# Editing an antibody Fv against a Rieske domain

The target is a Rieske 2Fe-2S domain-containing protein from an Acidobacteriota bacterium.

Target sequence: MSDKRLYKIATKDEIKPGSGKSVNVGRDTIAIFNFDGEFYALDDLCPHRGAPLCEGFLDAGKVFCPWHCFDFNLKTGESETIPSMRVQAYELKIDGDDIYLLY

Starting Fv, with heavy (HC) and light (LC) chains each numbered sequentially: VH: QVQLVQSGAEVKKPGSSVKVSCKASGGFFSDDIISWVRQAPGQGLEWMGWIHPEYSRTNYAQKFQGRVIITADESSNTAYMELNSLKSEDTAVYYCAKHIHALDPDSGVPRLSALDIWGQGTMVTVSS VL: DIVLTQTPLSLPVSLGDQASISCRSSQSLLEYPKFIQLHWYLQKPGQSPKLLIYKISNRFSGVPDRFSGSGSGTDFTLKISRVEAEDLGVYFCSQFFPPFTLTFGAGTKLELK

Co-folded model of the target and the binder:
């Protein structure tokens, strides 16, 4: 049984297509992305050196770390180029214009 | 002050291979991304690929995919570019160059960006 | 791949002239302007290229303020307000598109009339 809760973290208008935004939830910093009108959530810290993934480039269903261009799948948090490198992915729930994180 | 020092000029025959070295001094190598760029005589600049030495992660220009191998040795702060199956049109000066991380003015976050430090170039001549 | 088309390929000037060099990309990234990586380099005879302008309009350290970059969409321009002898050489525009590739324009040779 999951103890996860819903946290309102943003509205759709706060995150333009092709952009991300970071929010703090509990002890975690979480990046929320708008890729082609769909929203995704990953841990914000790149596992390599802690670069903020919310500032990364979005392409082909991935975010690319701004410092060294490590790739992370927006749905799964997995890296294609370095398979041992991954970030936690999170579930989002959309209610109207409001974006909720299941945490 | 970071400097990139390349190996000396080479004369090669068609069908052979060349391996050019690029040694970094005066800075930290493992976090840098190093590109290789060539310039045929009287011609423009042509990007070949880059390497992130820490993970030996590479990205190659499509034109050179299958012929170029870029490697790095962190213990010696040296990157290498090997070009196989040489042809006369591969005659060029080969440069290594380091990418900067430029601050994004809105967020203050460094981003991988332009090439600020260039090696002196290595002339590779391919002739029969 | 993105193609960068520079014009003119040769630009004869007199010292003190204003010079303008154009770089046009085959694609526009207007909707993602913070990711646009359009740069300018100068290569003097017998030397390695040197960075002048990064991310459209930012002068690199030590570059005189007579150099300025501008542009958006597909059209980018490097201007030199008053050409000096040390400015002669070949100018390249370049782009770096995360995550993948760099490309260069063919170059513009700035030379004396």

Every structure and every change in binding described here comes from computation, not from measurement.

## Design 1: HC H52W, LC K34E and LC F35T

Do these edits hurt or help predicted binding?

Result: They hurt badly, and the model cannot place the antibody reliably. In the parent sequence, HC His52 rests against target His68 and Phe70, LC Lys34 forms a salt bridge with target Glu55, and LC Phe35 covers target Gly56 and Phe57. Turning the lysine into an acid plausibly replaces attraction with repulsion, but any of the edits could contribute.

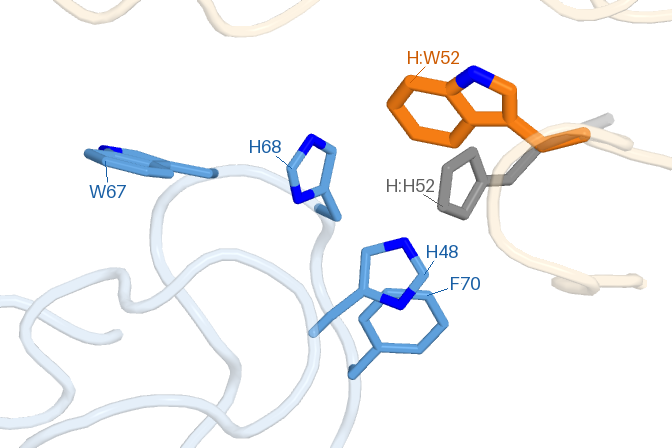
HC H52W near target His48, Trp67, His68 and Phe70, with the old side chain gray, the new one orange and target residues blue. Each close-up shows one of several predicted models, with close polar atoms joined by dashes; only those that persist from model to model count as bonds in the text.

## Design 2: HC R111Y, LC Y32R and LC F35D

Does this variant represent an improvement in predicted binding?

Result: No, a large regression. HC Arg111 holds target Glu55 through a salt bridge and a hydrogen bond to its backbone; tyrosine gives these up for target Pro66, Trp67 and His68. LC position 32 moves from target Pro17 and Gly18 to Phe57, while LC Asp35 loses the phenylalanine's contacts. HC His101 and Val109 also lose contacts, suggesting that the disturbance spreads through CDR-H3.

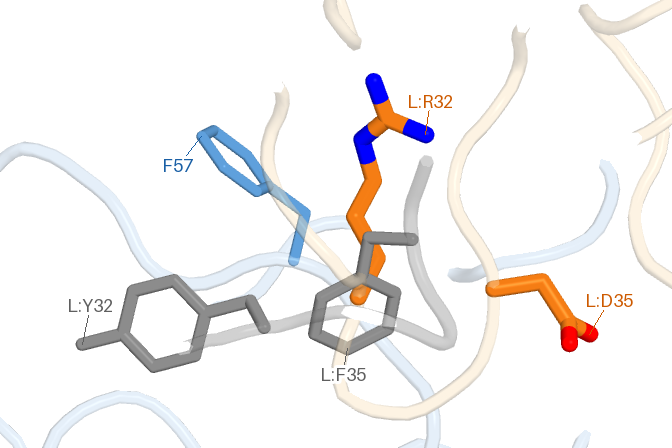
LC Y32R and LC F35D with target Phe57, the old binder laid onto the new pose.

## Design 3: HC D104A, HC V109E and HC P110R

Are these edits likely to strengthen binding?

Result: No, they are predicted to weaken it greatly. Alanine removes an acid from near target Glu55, which ought to be welcome. But HC Val109 nestles against target Pro52, Glu55 and Pro66, and glutamate, probably ill suited to that spot, makes no lasting contact. HC Arg110 only grazes target Trp67, losing the proline's backbone hydrogen bond, and HC His101 lets go of that tryptophan too.

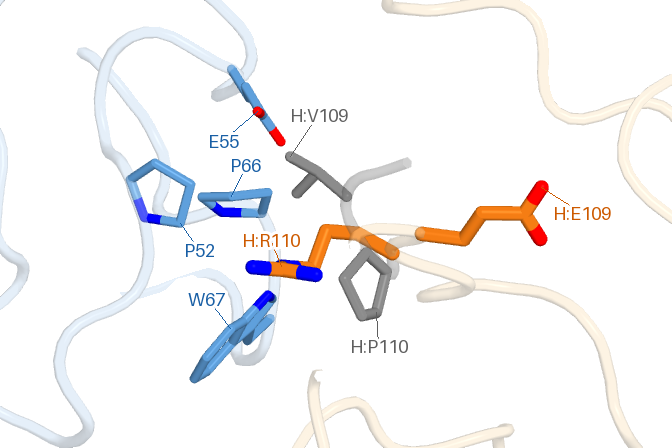
HC V109E and HC P110R with target Pro52, Glu55, Pro66 and Trp67.

## Design 4: HC D31T and HC L112I

Does this pair hurt or help predicted binding?

Result: It hurts severely, leaving no trustworthy model of the complex. HC Asp31 pairs with target Arg49, a salt bridge threonine cannot make. HC Leu112 touches target Cys69 and bonds backbone to backbone with target Pro66, an arrangement that isoleucine's branch near the main chain might disturb. The two effects cannot be separated here.

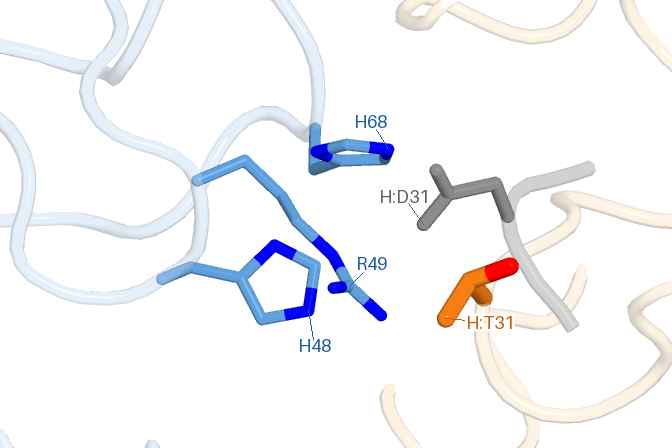
HC D31T with target His48, Arg49 and His68.

## Design 5: HC P110R

Is this single edit an improvement in predicted binding?

Result: Yes, an improvement, and it becomes the parent sequence. Arginine keeps the backbone hydrogen bond to target Trp67 but gives up proline's packing against it, so the contacts do not explain the gain. The same edit appears in Design 3, whose loss therefore probably involves the accompanying edits.

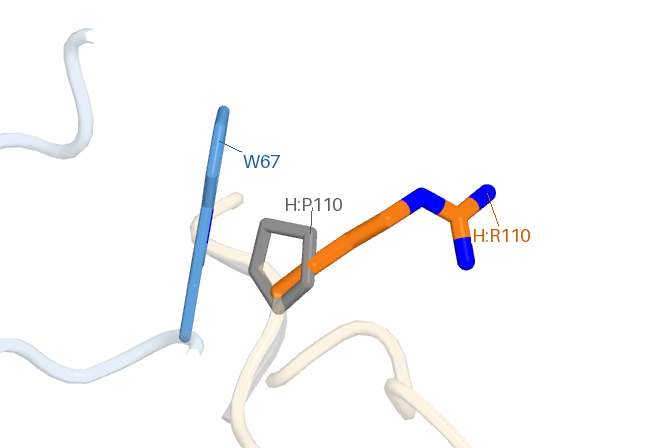
HC P110R with target Trp67.

## Design 6: HC R110L, HC L112N and LC F35A

Is this combination likely to strengthen binding?

Result: No, the prediction is far weaker, and the antibody shifts on the target. HC positions 110 and 112 lose their backbone hydrogen bonds to target Trp67 and Pro66. LC Ala35 lacks the ring that lay across target Glu55, Gly56 and Phe57. New contacts elsewhere, including HC Arg111 against target Trp67, apparently do not compensate.

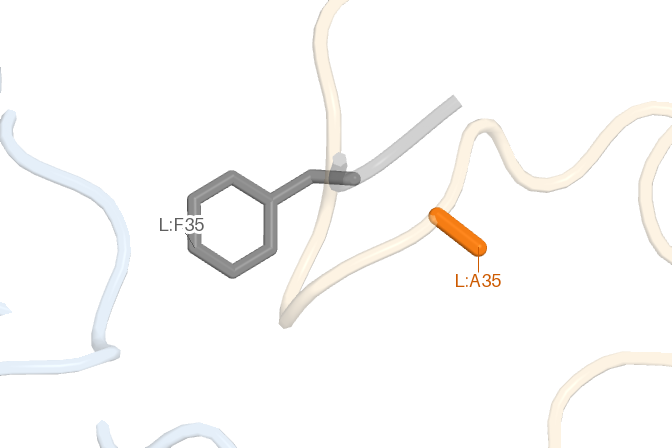
LC F35A, with the old binder laid onto the new pose and no target residue close enough to draw.

## Design 7: HC I100M and LC T101S

Do these edits hurt or help predicted binding?

Result: They help, and both pass into the parent sequence. Neither position, in CDR-H3 and CDR-L3 respectively, touches the target consistently before or after. An indirect effect on loop shape is possible, but the contacts offer no explanation, and neither edit is tested alone.

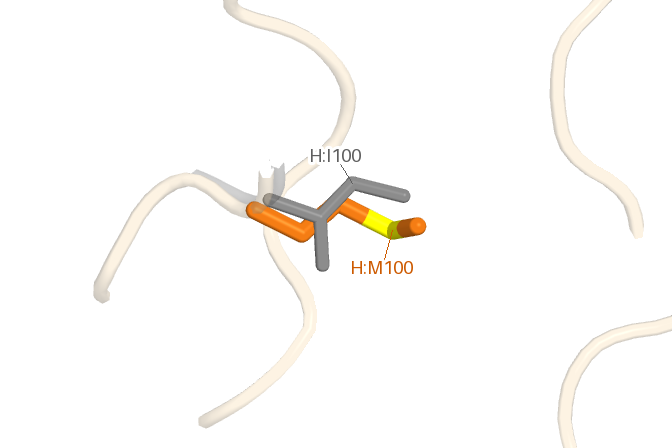
HC I100M, with no target residue close enough to draw.

## Design 8: HC L112K and LC F35R

Does this variant improve predicted binding?

Result: No, it is a large regression. HC Lys112 keeps the backbone bond to target Pro66 and now leans on target Trp67, while HC His101 stops packing there. LC Arg35 still reaches target Phe57 but leaves Gly56. Long, charged side chains may fit these sites less well than the hydrophobic ones they replace.

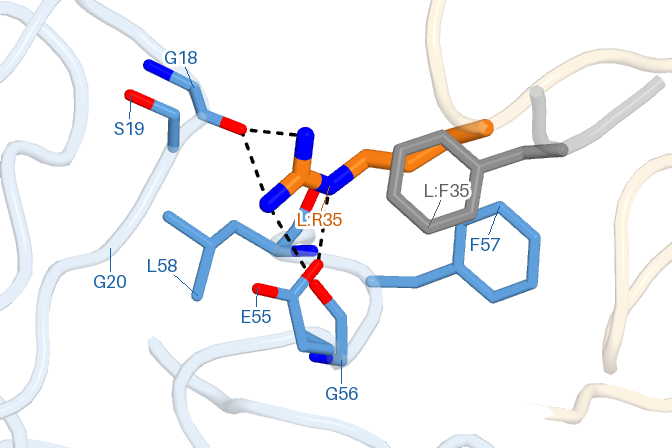
LC F35R with target Gly18, Ser19, Gly20, Glu55, Gly56, Phe57 and Leu58.

## Design 9: HC D31G

Is this edit likely to strengthen binding?

Result: No, it is predicted to weaken it. Glycine preserves the backbone hydrogen bond to target His68 but loses the aspartate's other contacts with that histidine and its salt bridge to target Arg49. Since this edit stands alone, it suggests that the acidic side chain itself contributes.

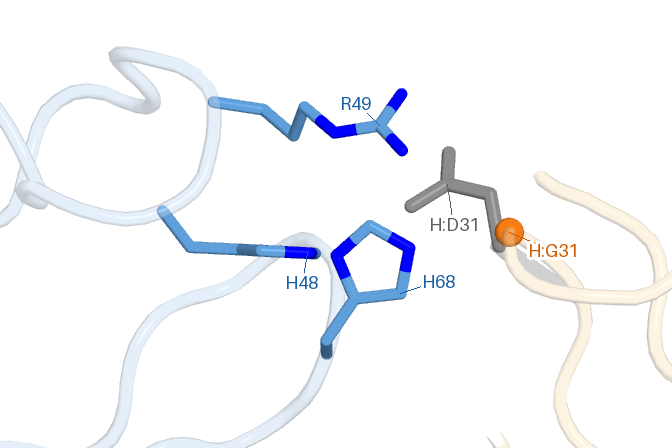
HC D31G with target His48, Arg49 and His68.

## Design 10: HC R57K, HC P105D and HC R110P

Does this trio hurt or help predicted binding?

Result: It helps, and the parent sequence takes all three edits. HC Lys57 surrenders arginine's hydrogen bonds to the backbone of target His68 and Cys69, stays against Phe70 and adds Thr81. The restored HC Pro110 again lies against target Trp67, and HC Trp50 now meets target Cys69. HC position 105 stays clear of the target, though HC Asp106 comes near target Glu55, a like charge. No single edit can take the credit, especially as arginine outdid proline at HC position 110 in Design 5.

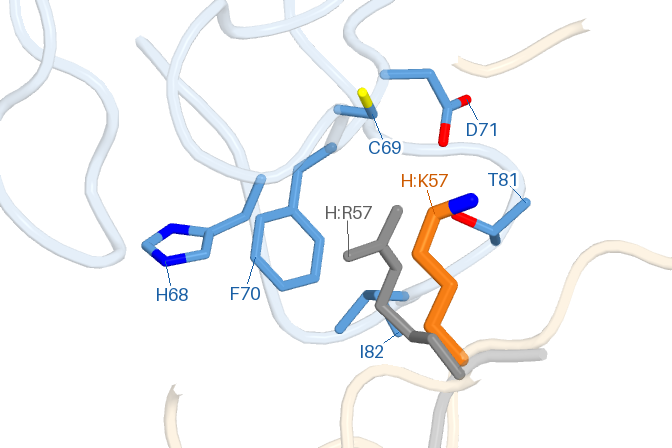
HC R57K with target His68, Cys69, Phe70, Asp71, Thr81 and Ile82.

## Design 11: HC D31L, HC L112I and LC F97S

Does this variant represent an improvement in predicted binding?

Result: No, a steep regression, with no dependable placement of the antibody. Leucine cannot reproduce the polar bonds from HC Asp31 to target His48, Arg49 and His68. Serine removes the ring that LC Phe97 sets against target Phe57. HC L112I again changes the residue bonded to target Pro66, but as in Design 4 its share is unknown.

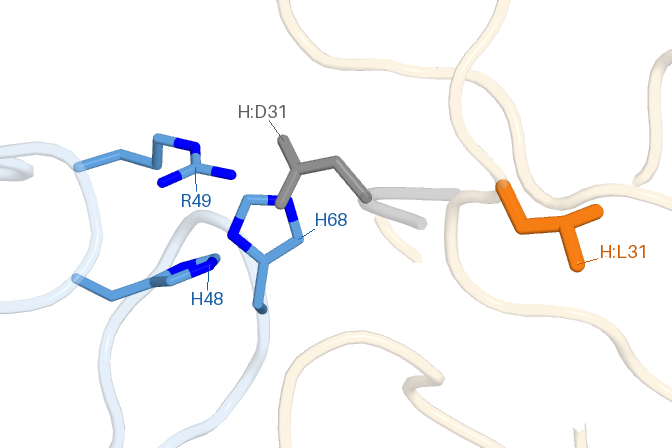
HC D31L with target His48, Arg49 and His68, the variant laid onto the earlier design's pose.

## Design 12: HC R111M

Is methionine here likely to strengthen binding?

Result: No, predicted binding falls sharply. In this parent sequence, HC Arg111 donates a hydrogen bond to the backbone of target Glu55 and lies against Pro66. Methionine's side chain has no donor; the residue instead bonds to the target Pro66 backbone and touches Cys69. HC Asp31 also loses hydrogen bonds to target His48 and His68. Tyrosine makes a similar trade in Design 2, suggesting that arginine's link to target Glu55 keeps the loop in position.

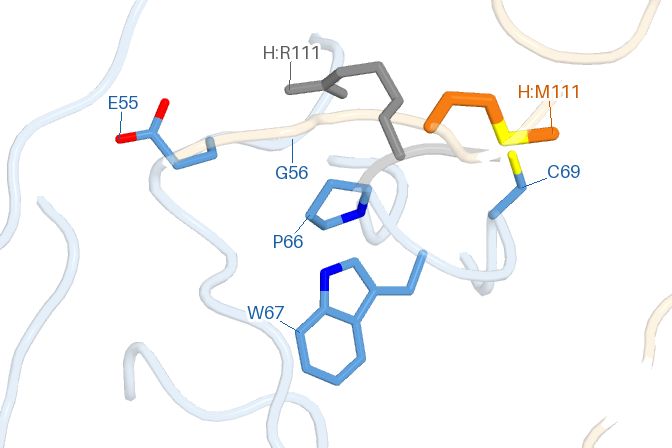
HC R111M with target Glu55, Gly56, Pro66, Trp67 and Cys69.

## Design 13: HC P110Y

Does tyrosine here hurt or help predicted binding?

Result: It hurts. The backbone hydrogen bond to target Trp67 survives, while the packing against it disappears. Yet arginine does the same in Design 5 and improves the prediction, so the lost packing alone cannot account for this result.

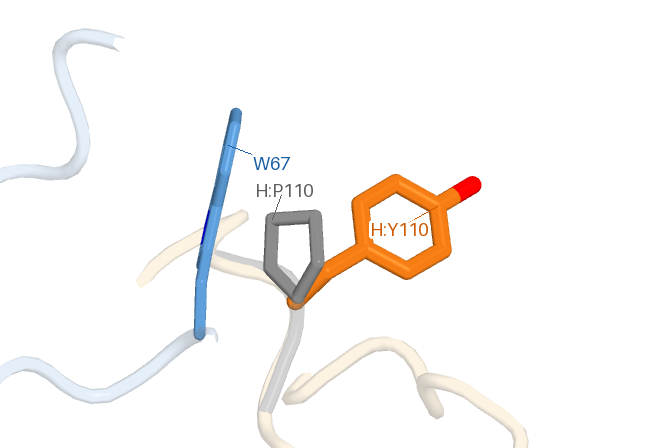
HC P110Y with target Trp67.

## Design 14: LC F100W

Is the larger ring an improvement in predicted binding?

Result: No, a large regression. LC Phe100 fits against target Phe57, Asp59 and Phe64, whereas tryptophan abandons these for target Cys69 and seems too bulky for the original site. HC Lys57 gains a salt bridge to target Asp71, but HC Arg111 comes away from target Pro66.

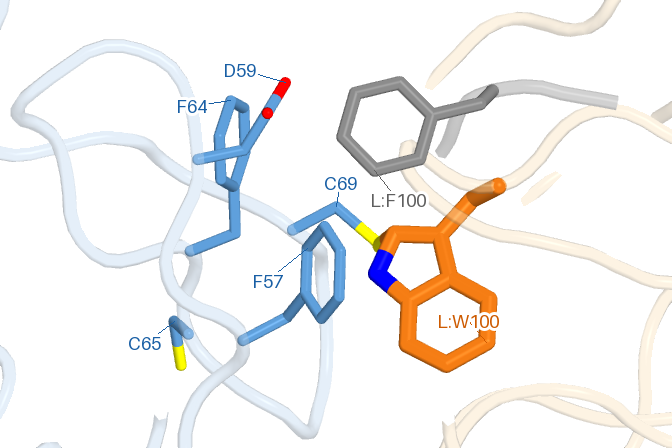
LC F100W with target Phe57, Asp59, Phe64, Cys65 and Cys69.

## What does this target want from a binder?

Design 10 is the best overall, with a confidently modelled interface and far better predicted binding than the start. It carries HC R57K, HC I100M, HC P105D and LC T101S.

Final sequence: VH: QVQLVQSGAEVKKPGSSVKVSCKASGGFFSDDIISWVRQAPGQGLEWMGWIHPEYSKTNYAQKFQGRVIITADESSNTAYMELNSLKSEDTAVYYCAKHMHALDDDSGVPRLSALDIWGQGTMVTVSS VL: DIVLTQTPLSLPVSLGDQASISCRSSQSLLEYPKFIQLHWYLQKPGQSPKLLIYKISNRFSGVPDRFSGSGSGTDFTLKISRVEAEDLGVYFCSQFFPPFSLTFGAGTKLELK

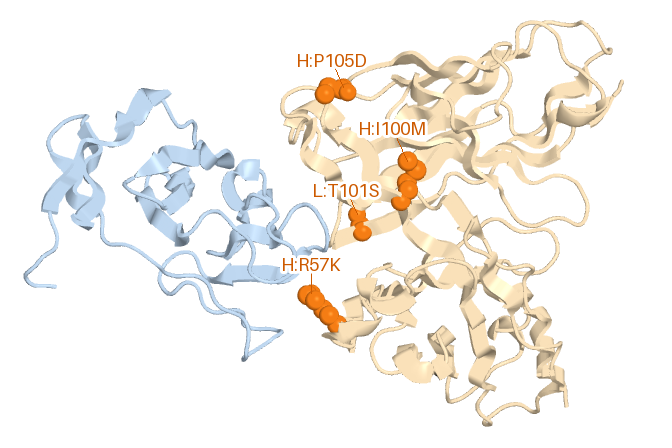
The whole final complex, with the target pale blue, the binder pale orange and side chains that differ from the start as orange spheres.

The predictions favor an aspartate at HC 31 facing target Arg49 and His68, an arginine at HC 111 reaching the target Glu55 backbone, and a phenylalanine at LC 100 against target Phe57 and Phe64. Single edits support each of these choices. HC 110 accepts proline or arginine, each bonding through its backbone to target Trp67, while tyrosine fares worse.

Less certainly, because they are only changed in combination, the predictions favor keeping hydrophobic HC Val109 and Leu112 along target Pro66, aromatic LC Phe35 and Phe97 around target Phe57, and positive LC Lys34 opposite target Glu55. HC His52 and the unedited HC Tyr55 provide rings against target Phe70.

The changes to avoid are removing the charged anchors, enlarging LC Phe100, and putting polar residues into the hydrophobic contacts around target Phe57 and Pro66. The predicted gains come with those residues left in place and edits made beside them.